A minibinder against a ParB N-terminal domain, edit by edit

The surface this binder covers is mixed. A helical patch of small and aromatic side chains lies next to a strand and several loops, and acidic residues are spread around it. It belongs to a ParB N-terminal domain-containing protein from Acidimicrobiia, and the sequence shown may be only one domain of that protein. The binder is a 64-residue minibinder that lays its first helix across the surface and props its second against one side. Everything here is computed, structures and outcomes alike: a model judged how well each interface should hold, nothing was measured, and whether any design really binds is unknown.

Target sequence: MSREDPYSVDAAKQAEADGHLGEWVTSFLSSPGSDNEALAAQLAFAGASFVGPVRLALDDLHPLAGPADHDFEIPVPAREWDDEVDAMDESLARGWEPPPLLVSYREGHYVLEDGNHRHDALRRAGATHTWAIVAFWDEAARADFSARPEQGEPSPPH
Starting binder: RRERERRVRRHAYNLIAFGLRSLRFVEEALESGDLELARRIVANMVEVFEAGERYFERAARAAQ

Computed backbone of the complex, before any changes:
């Protein structure tokens, strides 16, 4: 695996340390790995801020999209959903390190803004936690996040 | 091809998510009486949906 992958967890950590995490997020969302230029435009419009990457429990994240036999805001026919998740699980099995998920935080809740297929693929592969970047739509949400007690889970080695 | 189809589906779902978020932001702006913000959000929606429309036109031609 190339350590020069621009969208690895390590690259995101370096961007955060350099004070450029927001630019990193926008670049990733506009890349073929995400195809989410709409979200990039929306975050820029809102003047959103970011922290991370941090380790979050997969069960704490609220996906926006998912298979149609469940109550998601964006229901996807199960065949189409499974087709994409299966491809990601094949890549995970071959050692692919997925980019961090992008979540937003407000009043104790995480919404999974980008990475809904990756979230399900990680869950199916047996993961309980993953790296995520936390976005804030406003300053009140960021302040609330900074005030909460830390979970204390140690970072896994890579 | 299969990867092209996955990318097209991702674009579609991402655009729907964008639209739903934007409509909630418009609703919040209207509830607070901030008509200028509501207009700016709608203008941003138009720009992004027009870009999405161009993307799907290109994707349709590539699949022929």
């Amino acid at each position: 695996m190339s350590r020069e992958d621009p969208y690895s967890v390590d690259a995101a950590k370096q961007a955060e340390a350099d004070g450029h995490l927001g630019e990193w997020v926008t670049s990733f969302l506009s890349s073929p790995g995400s195809d989410n230029e709409a979200l990039a435009a929306q975050l820029a419009f809102a003047g959103a801020s970011f922290v991370g990457p941090v380790r979050l429990a997969l069960d704490d994240l609220h996906p926006l999209a998912g298979p149609a036999d469940h109550d998601f805001e964006i229901p996807v026919p199960a065949r189409e959903w499974d087709d994409e998740v299966d491809a990601m699980d094949e890549s995970l099995a071959r050692g692919w390190e997925p980019p961090p998920l992008l979540v937003s935080y407000r009043e104790g809740h995480y919404v999974l803004e980008d990475g809904n297929h990756r979230h399900d693929a990680l869950r199916r592969a047996g993961a309980t936690h993953t790296w995520a970047i936390v976005a804030f739509w406003d300053e009140a949400a960021r302040a609330d996040f900074s005030a909460r007690p830390e979970q204390g889970e140690p970072s896994p080695p890579h | 091809r299969r990867e092209r189809e996955r990318r097209v589906r991702r674009h579609a779902y991402n655009l729907i998510a964008f639209g739903l978020r934007s409509l909630r932001f418009v609703e919040e702006a209207l509830e607070s009486g901030d008509l200028e913000l509501a207009r700016r959000i709608v203008a941003n929606m138009v720009e992004v949906f027009e870009a999405g429309e161009r993307y799907f036109e290109r994707a349709a031609r590539a699949a022929q």

In the starting design, the binder's first helix carried a row of arginines facing target acids. R2, R6 and R9 paired with D83, R7 and R10 with D35, R24 with E73, and R21 with E113. Between them, binder F18 lay on target A38 and Q42, and binder F25 on Q42 and W137. From the second helix, binder R40, I41 and N44 rested on target F45, and V48 on A38. Each variant below was built from the template, meaning the best design so far.

1. The R9->Y + L20->Y + L37->F substitution was predicted to reduce affinity for the target, so the template stayed as it was. R9, on the first helix, had packed against target E80 and paired with D83; Y9 lay on V76 instead. Y20 and F37 made fuller contact with target E73 and F45 than the leucines had. Binder R6 and R10, however, lost their packing on E84. A likely factor is that tyrosine cannot supply arginine's positive charge beside these acids, though the three edits were not separated.

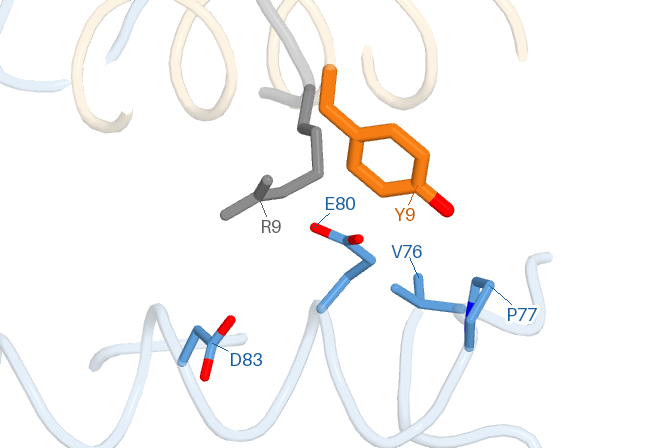
R9->Y, old side chain gray and new one orange, near target residues V76, P77, E80 and D83 in blue. The close-ups each come from a single predicted structure, whose polar contacts are dashed; a bond that most other predictions lack is treated as absent in the text.

2. The way I see it, F18->K + L20->Q + R21->I was a heavy loss for predicted binding, and the template was kept. All three positions are on the first helix. F18 had covered target A38 and Q42, R21 had packed on Q42 and W137 while pairing with E113, and L20 had made only slight contact. The model found no placement for the variant that it trusted, so its new contacts cannot be read. One plausible reason is that the edits removed an aromatic ring and a charge partner together; which mattered more is not shown.

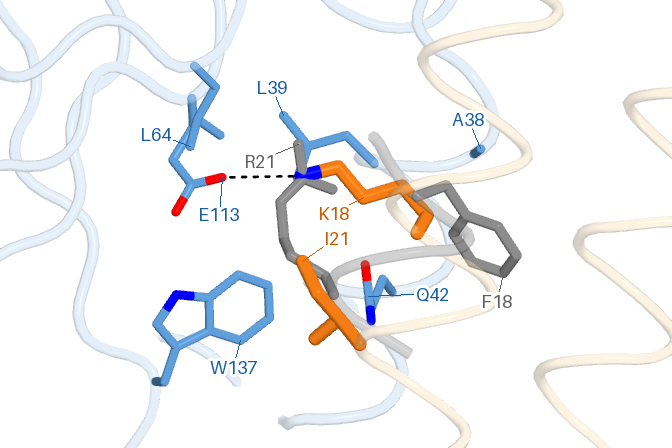
F18->K and R21->I, with target residues A38, L39, Q42, L64, E113 and W137.

3. Here F25->L lowered predicted binding sharply, and the template did not change. F25 sits toward the end of the first helix, where its ring had packed on target Q42 and W137. L25 only grazed Q42 and no longer reached W137. This was a single edit, so the loss belongs to it. The probable cause is that leucine is smaller and has no aromatic face to offer the tryptophan.

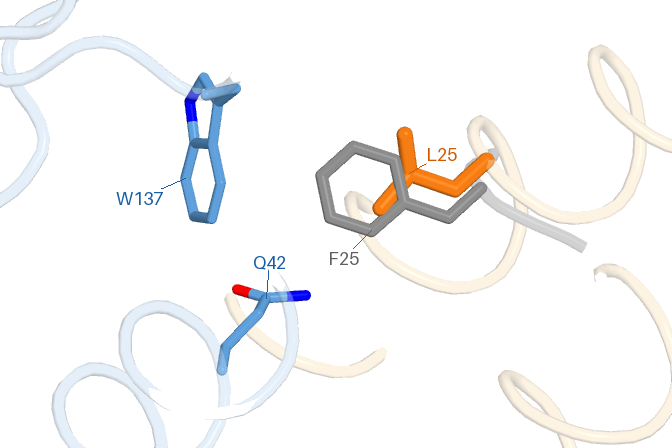
F25->L beside target residues Q42 and W137.

4. Introducing F18->I into the binder greatly decreased its predicted affinity for the target, and the template stayed in place. F18, midway along the first helix, had packed on target A38 and Q42, and its backbone had hydrogen-bonded to Q42. With isoleucine there, no reliable docking emerged. Isoleucine is still greasy, so the inference is that this spot needs the size or flatness of an aromatic ring, not just a hydrophobic side chain.

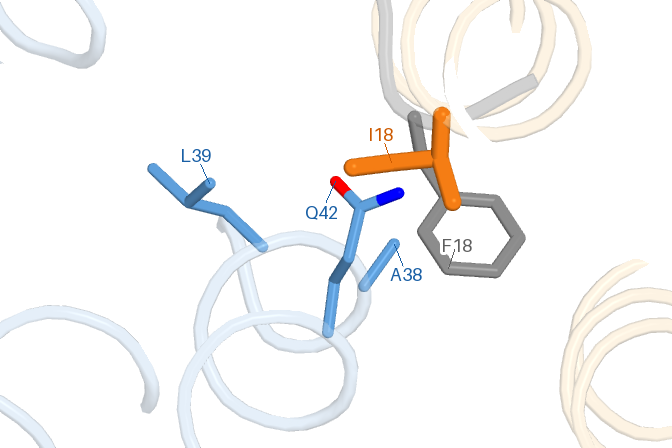
F18->I beside target residues A38, L39 and Q42.

5. Judged against the template, the R2->N + R7->H + R21->F variant's predicted hold on the target was far looser, and it was not carried forward. The three arginines, all on the first helix, had paired with target D83, D35 and E113 respectively, and R21 had also packed on Q42 and W137. The model could not place the variant with any certainty. The edits stripped away much of the positive charge facing those acids, which may explain the drop, but no single edit can be blamed.

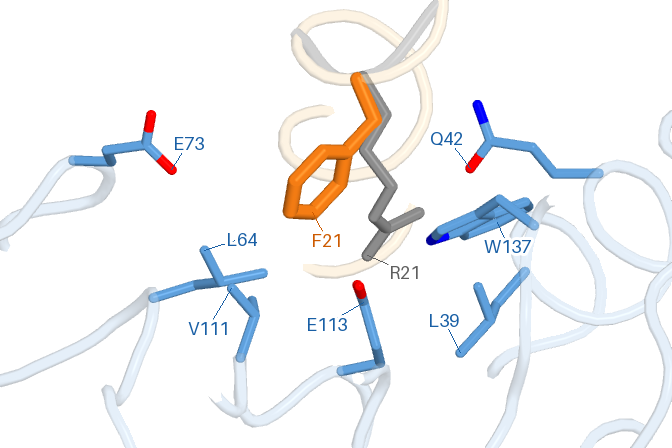
R21->F, with the variant laid onto the earlier design's pose, near target residues L39, Q42, L64, E73, V111, E113 and W137.

6. The N44->H variant bound the target better, probably, by the model's reckoning, and it became the new template. Residue 44 is on the second helix. N44 had packed on target F45 alone; H44 packed on both A41 and F45. Elsewhere, binder R9 gained a salt bridge with E80, while N14 lost a hydrogen bond to N36. The likely benefit is that histidine's larger, aromatic ring covers more of this patch than asparagine can.

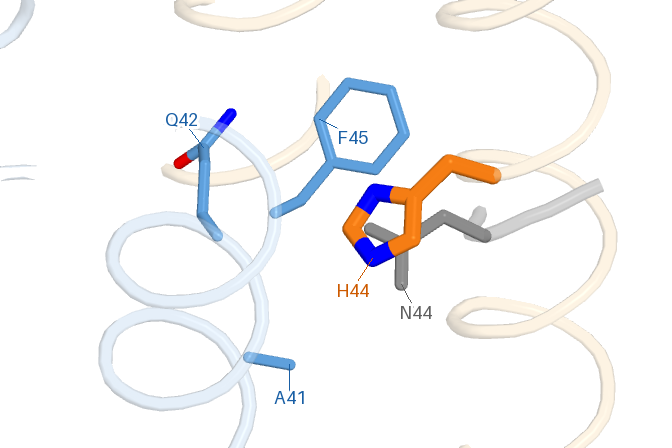
N44->H beside target residues A41, Q42 and F45.

7. The R10->F + Y13->F + L20->P substitution was predicted to reduce affinity for the target severely, so the N44->H design remained the template. On the first helix, R10 had paired with target D35 and E84, Y13 had packed on I74 and V76, and L20 had just touched I74. No dependable pose came back. Proline is known to disrupt helices, and L20->P put one in the middle of the helix that carries most of the interface. That is a reasonable suspect, but the other two edits cannot be cleared.

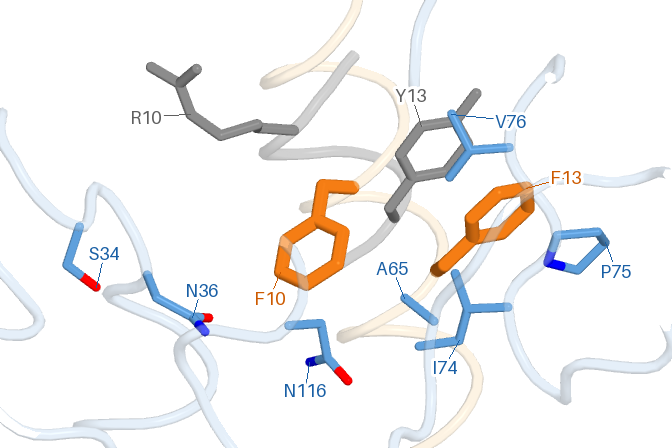
R10->F and Y13->F, with target residues S34, N36, A65, I74, P75, V76 and N116.

8. The way I see it, I41->L was a non-event for predicted binding, and the template was left alone. I41, on the second helix, had packed on target F45, and L41 did the same. Binder R10 gained a hydrogen bond to the backbone of target P32, while binder E28 lost a salt bridge with target R106. Isoleucine and leucine are alike in size and greasiness, which fits the even result.

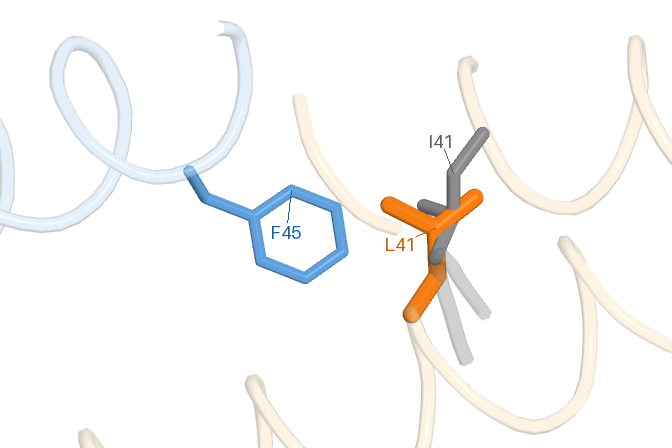
I41->L beside target residue F45.

9. Here R21->I lowered predicted binding by a wide margin, and the template held. R21, on the first helix, had hydrogen-bonded to target Q42, packed on Q42 and W137, and paired with E113. With isoleucine, the model gave no pose worth trusting. This edit had appeared earlier in a group; alone, it was enough for a large loss. The inference is that a greasy side chain cannot answer the negative charge of E113.

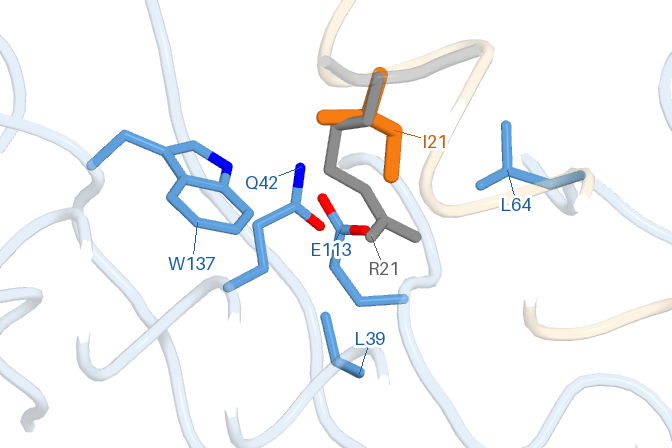
R21->I near target residues L39, Q42, L64, E113 and W137.

10. Introducing R21->E into the binder greatly decreased its predicted affinity for the target, and the template was unchanged. The same three roles were at stake: the hydrogen bond to target Q42, the packing on Q42 and W137, and the pairing with E113. Again the complex could not be placed reliably. Glutamate is polar but carries the wrong sign, so it would be expected to repel E113 where arginine attracted it.

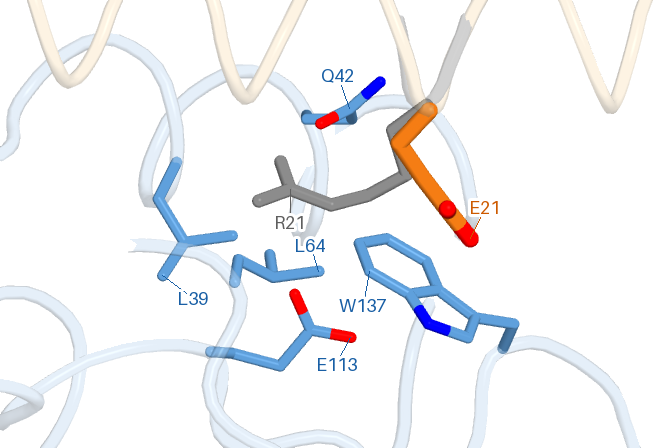
R21->E, with the variant laid onto the earlier design's pose, near target residues L39, Q42, L64, E113 and W137.

11. Judged against the template, the R6->M variant's predicted hold on the target was looser, a plain loss but not a collapse, and the template stayed. R6, near the start of the first helix, had only lightly touched target E84, whereas M6 packed on it. Even so, binder R10 lost its salt bridge with D35, and binder E28 lost its pairing with R106. Better packing did not make up the difference, perhaps because methionine brings no charge to an acidic neighborhood.

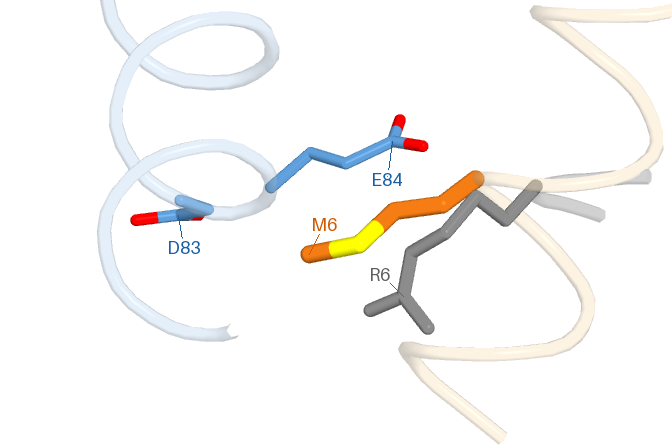
R6->M beside target residues D83 and E84.

12. The R9->N + N14->H + R21->Y variant bound the target much worse, probably, by prediction, and was set aside. On the first helix, R9 had packed on and paired with target E80, N14 had hydrogen-bonded to the backbone of D35 and packed on N36, and R21 had held Q42, W137 and E113. The variant had no trustworthy pose. Two positive charges were lost at once, a likely contributor, though the share due to each edit is unknown.

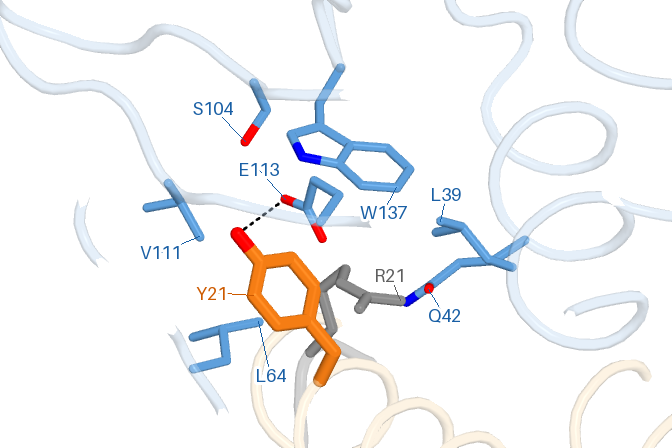
R21->Y near target residues L39, Q42, L64, S104, V111, E113 and W137.

13. The I41->L + A51->S + Y55->W substitution was predicted to enhance affinity for the target, and this design became the template. All three positions are on the second helix. L41 packed on target F45 as I41 had, and neither residue 51 nor residue 55 made steady contact with the target before or after. Binder R7 gained packing on P32, and R10 gained packing on D35 and a hydrogen bond to the backbone of P32. I41->L alone had made no real difference, so the gain seems to need one or both of the other edits, but the contacts do not show how.

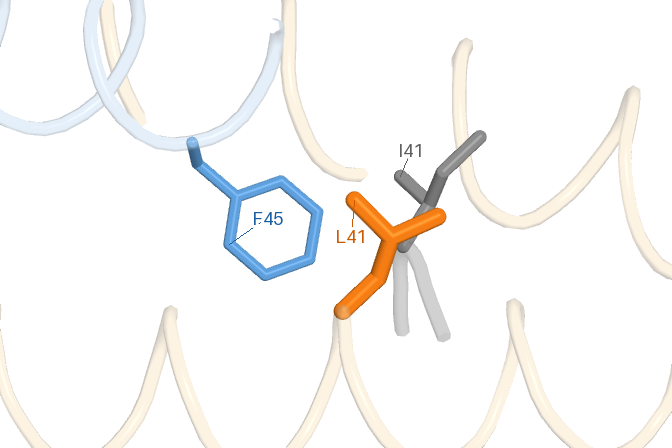
I41->L beside target residue F45.

14. The way I see it, R2->H + R21->K + H44->I was a heavy loss for predicted binding, and the template was retained. K21 kept both the packing on target Q42 and W137 and the salt bridge with E113. H2 had no steady contact, where R2 had lightly touched D83. On the second helix, I44 kept F45 but lost A41. Binder R7 and R10 also gave up packing on D35 and E84. These changes look modest beside so large a drop, and the contacts do not fully explain it.

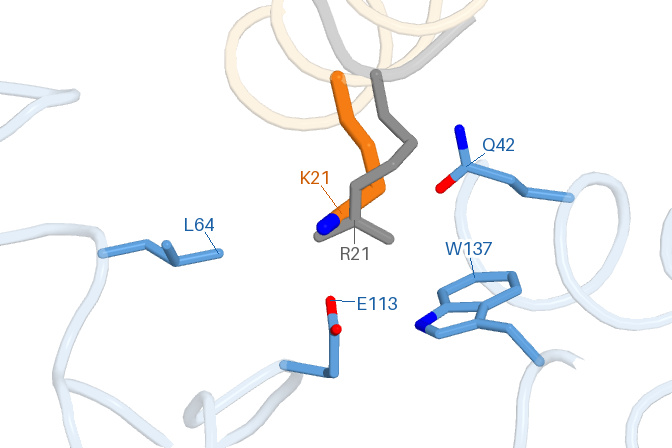
R21->K near target residues Q42, L64, E113 and W137.

15. Here R7->M + R24->K + R40->F lowered predicted binding drastically, and the template stood. On the first helix, R7 had packed on target P32 and D35 and paired with D35, while R24 had paired with E73. On the second, R40 had packed on F45. No convincing pose resulted. R24->K keeps its charge, but the other two edits each remove one, which may have hurt on so acidic a surface; the edits were not tested apart.

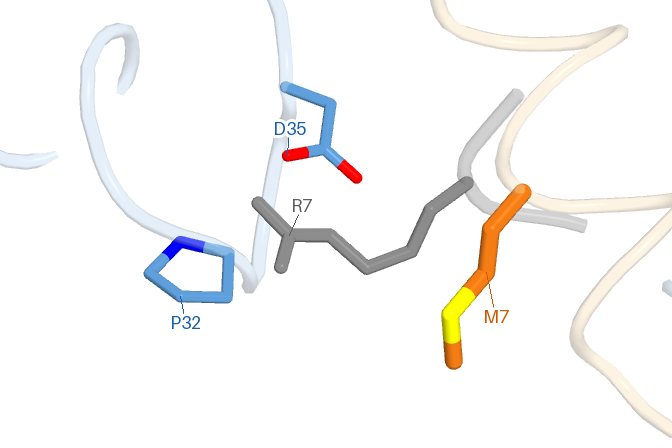
R7->M, with the variant laid onto the earlier design's pose, beside target residues P32 and D35.

16. Introducing R10->H into the binder greatly decreased its predicted affinity for the target, so the template was kept. R10, on the first helix, had paired with both D35 and E84 and hydrogen-bonded to the backbone of P32. H10 still packed on D35 and hydrogen-bonded to the backbone of S34 and D35, but both salt bridges were gone. Neighboring binder R7 also lost its contacts with P32 and D35. Histidine is shorter and mostly uncharged at neutral pH, which probably makes it a poor stand-in here.

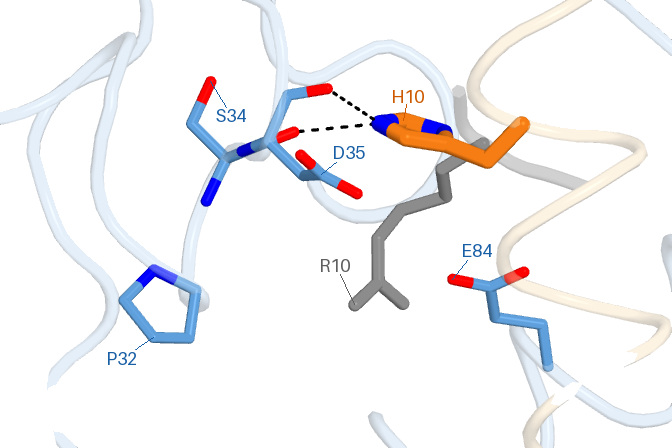
R10->H near target residues P32, S34, D35 and E84.

17. Judged against the template, the F25->W variant's predicted hold on the target was firmer, and it became the new template. In the template, F25 had packed on target W137; W25 packed on both Q42 and W137. Together with the earlier loss from leucine at this position, this suggests that a broad aromatic side chain suits the spot, and that the larger ring system covers more of it.

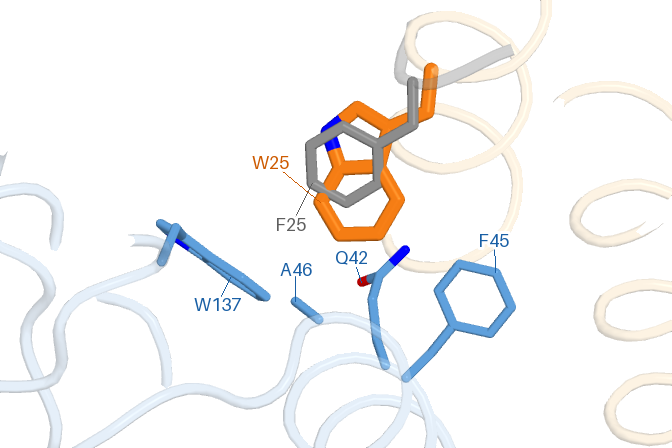
F25->W near target residues Q42, F45, A46 and W137.

18. The R6->Y + R7->E + S22->D variant bound the target far worse, probably, by prediction, and the template was not replaced. The whole binder shifted. Y6 found new packing on target A65, I74, V76 and H117, and D22 kept the hydrogen bond to Q42 that S22 had made. But E7 sat close to D35, and binder R2 and R9 lost their salt bridges with D83 and E80. Placing like charges together at E7 and D35 is a probable part of the problem, though the three edits came as a set.

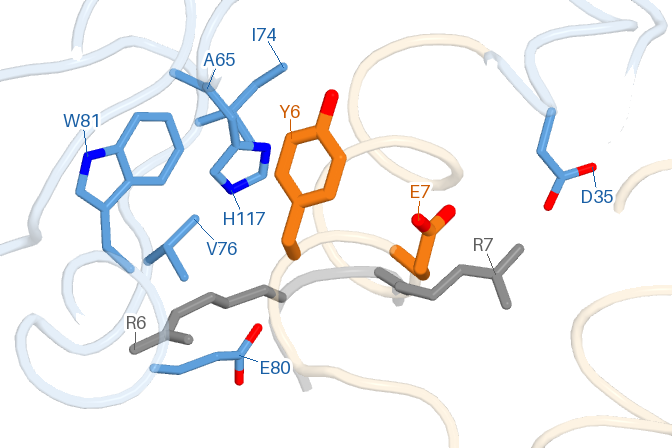
R6->Y and R7->E, with the old binder laid onto the new pose, near target residues D35, A65, I74, V76, E80, W81 and H117.

The best design overall was therefore the F25->W variant, predicted to bind far better than the starting design. It differs from the start by F25->W, I41->L, N44->H, A51->S and Y55->W.

Final binder: RRERERRVRRHAYNLIAFGLRSLRWVEEALESGDLELARRLVAHMVEVFESGERWFERAARAAQ

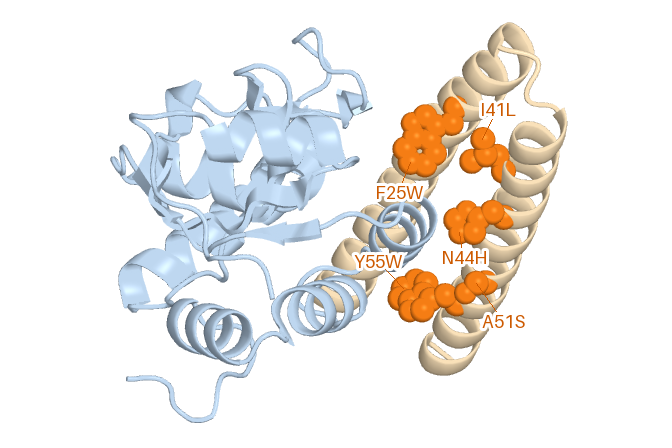
The whole final complex, target pale blue and binder pale orange, with the side chains that differ from the start shown as orange spheres.

What this target wants, as far as the predictions show, is a positively charged first helix with aromatic side chains set into it. Binder position 21 is the clearest case: arginine pairs with E113 while covering Q42 and W137, and isoleucine or glutamate alone was costly. Lysine preserved those contacts but was tried only in a losing group, so it remains open. Position 10 favors arginine, which reaches D35 and E84 together; histidine did not replace it. Position 6 also favors arginine over methionine, by a smaller margin. Arginines at 2, 7, 9 and 24 face acids too, but their edits always came in groups, so their individual worth is less certain.

Among the aromatics, position 18 favors phenylalanine over isoleucine against A38 and Q42. Position 25 favors tryptophan, then phenylalanine, with leucine well behind. On the second helix, position 44 favors histidine over asparagine against A41 and F45, while position 41 accepts isoleucine or leucine. Serine at 51 and tryptophan at 55 came with a gain that their contacts do not explain.

The predictions favor avoiding negative charge near D35 or E113, small aliphatic side chains where a ring covers Q42, and the trade of a well-paired arginine for extra greasy contact. Proline within the first helix is also best avoided, on general grounds more than on proof from these variants.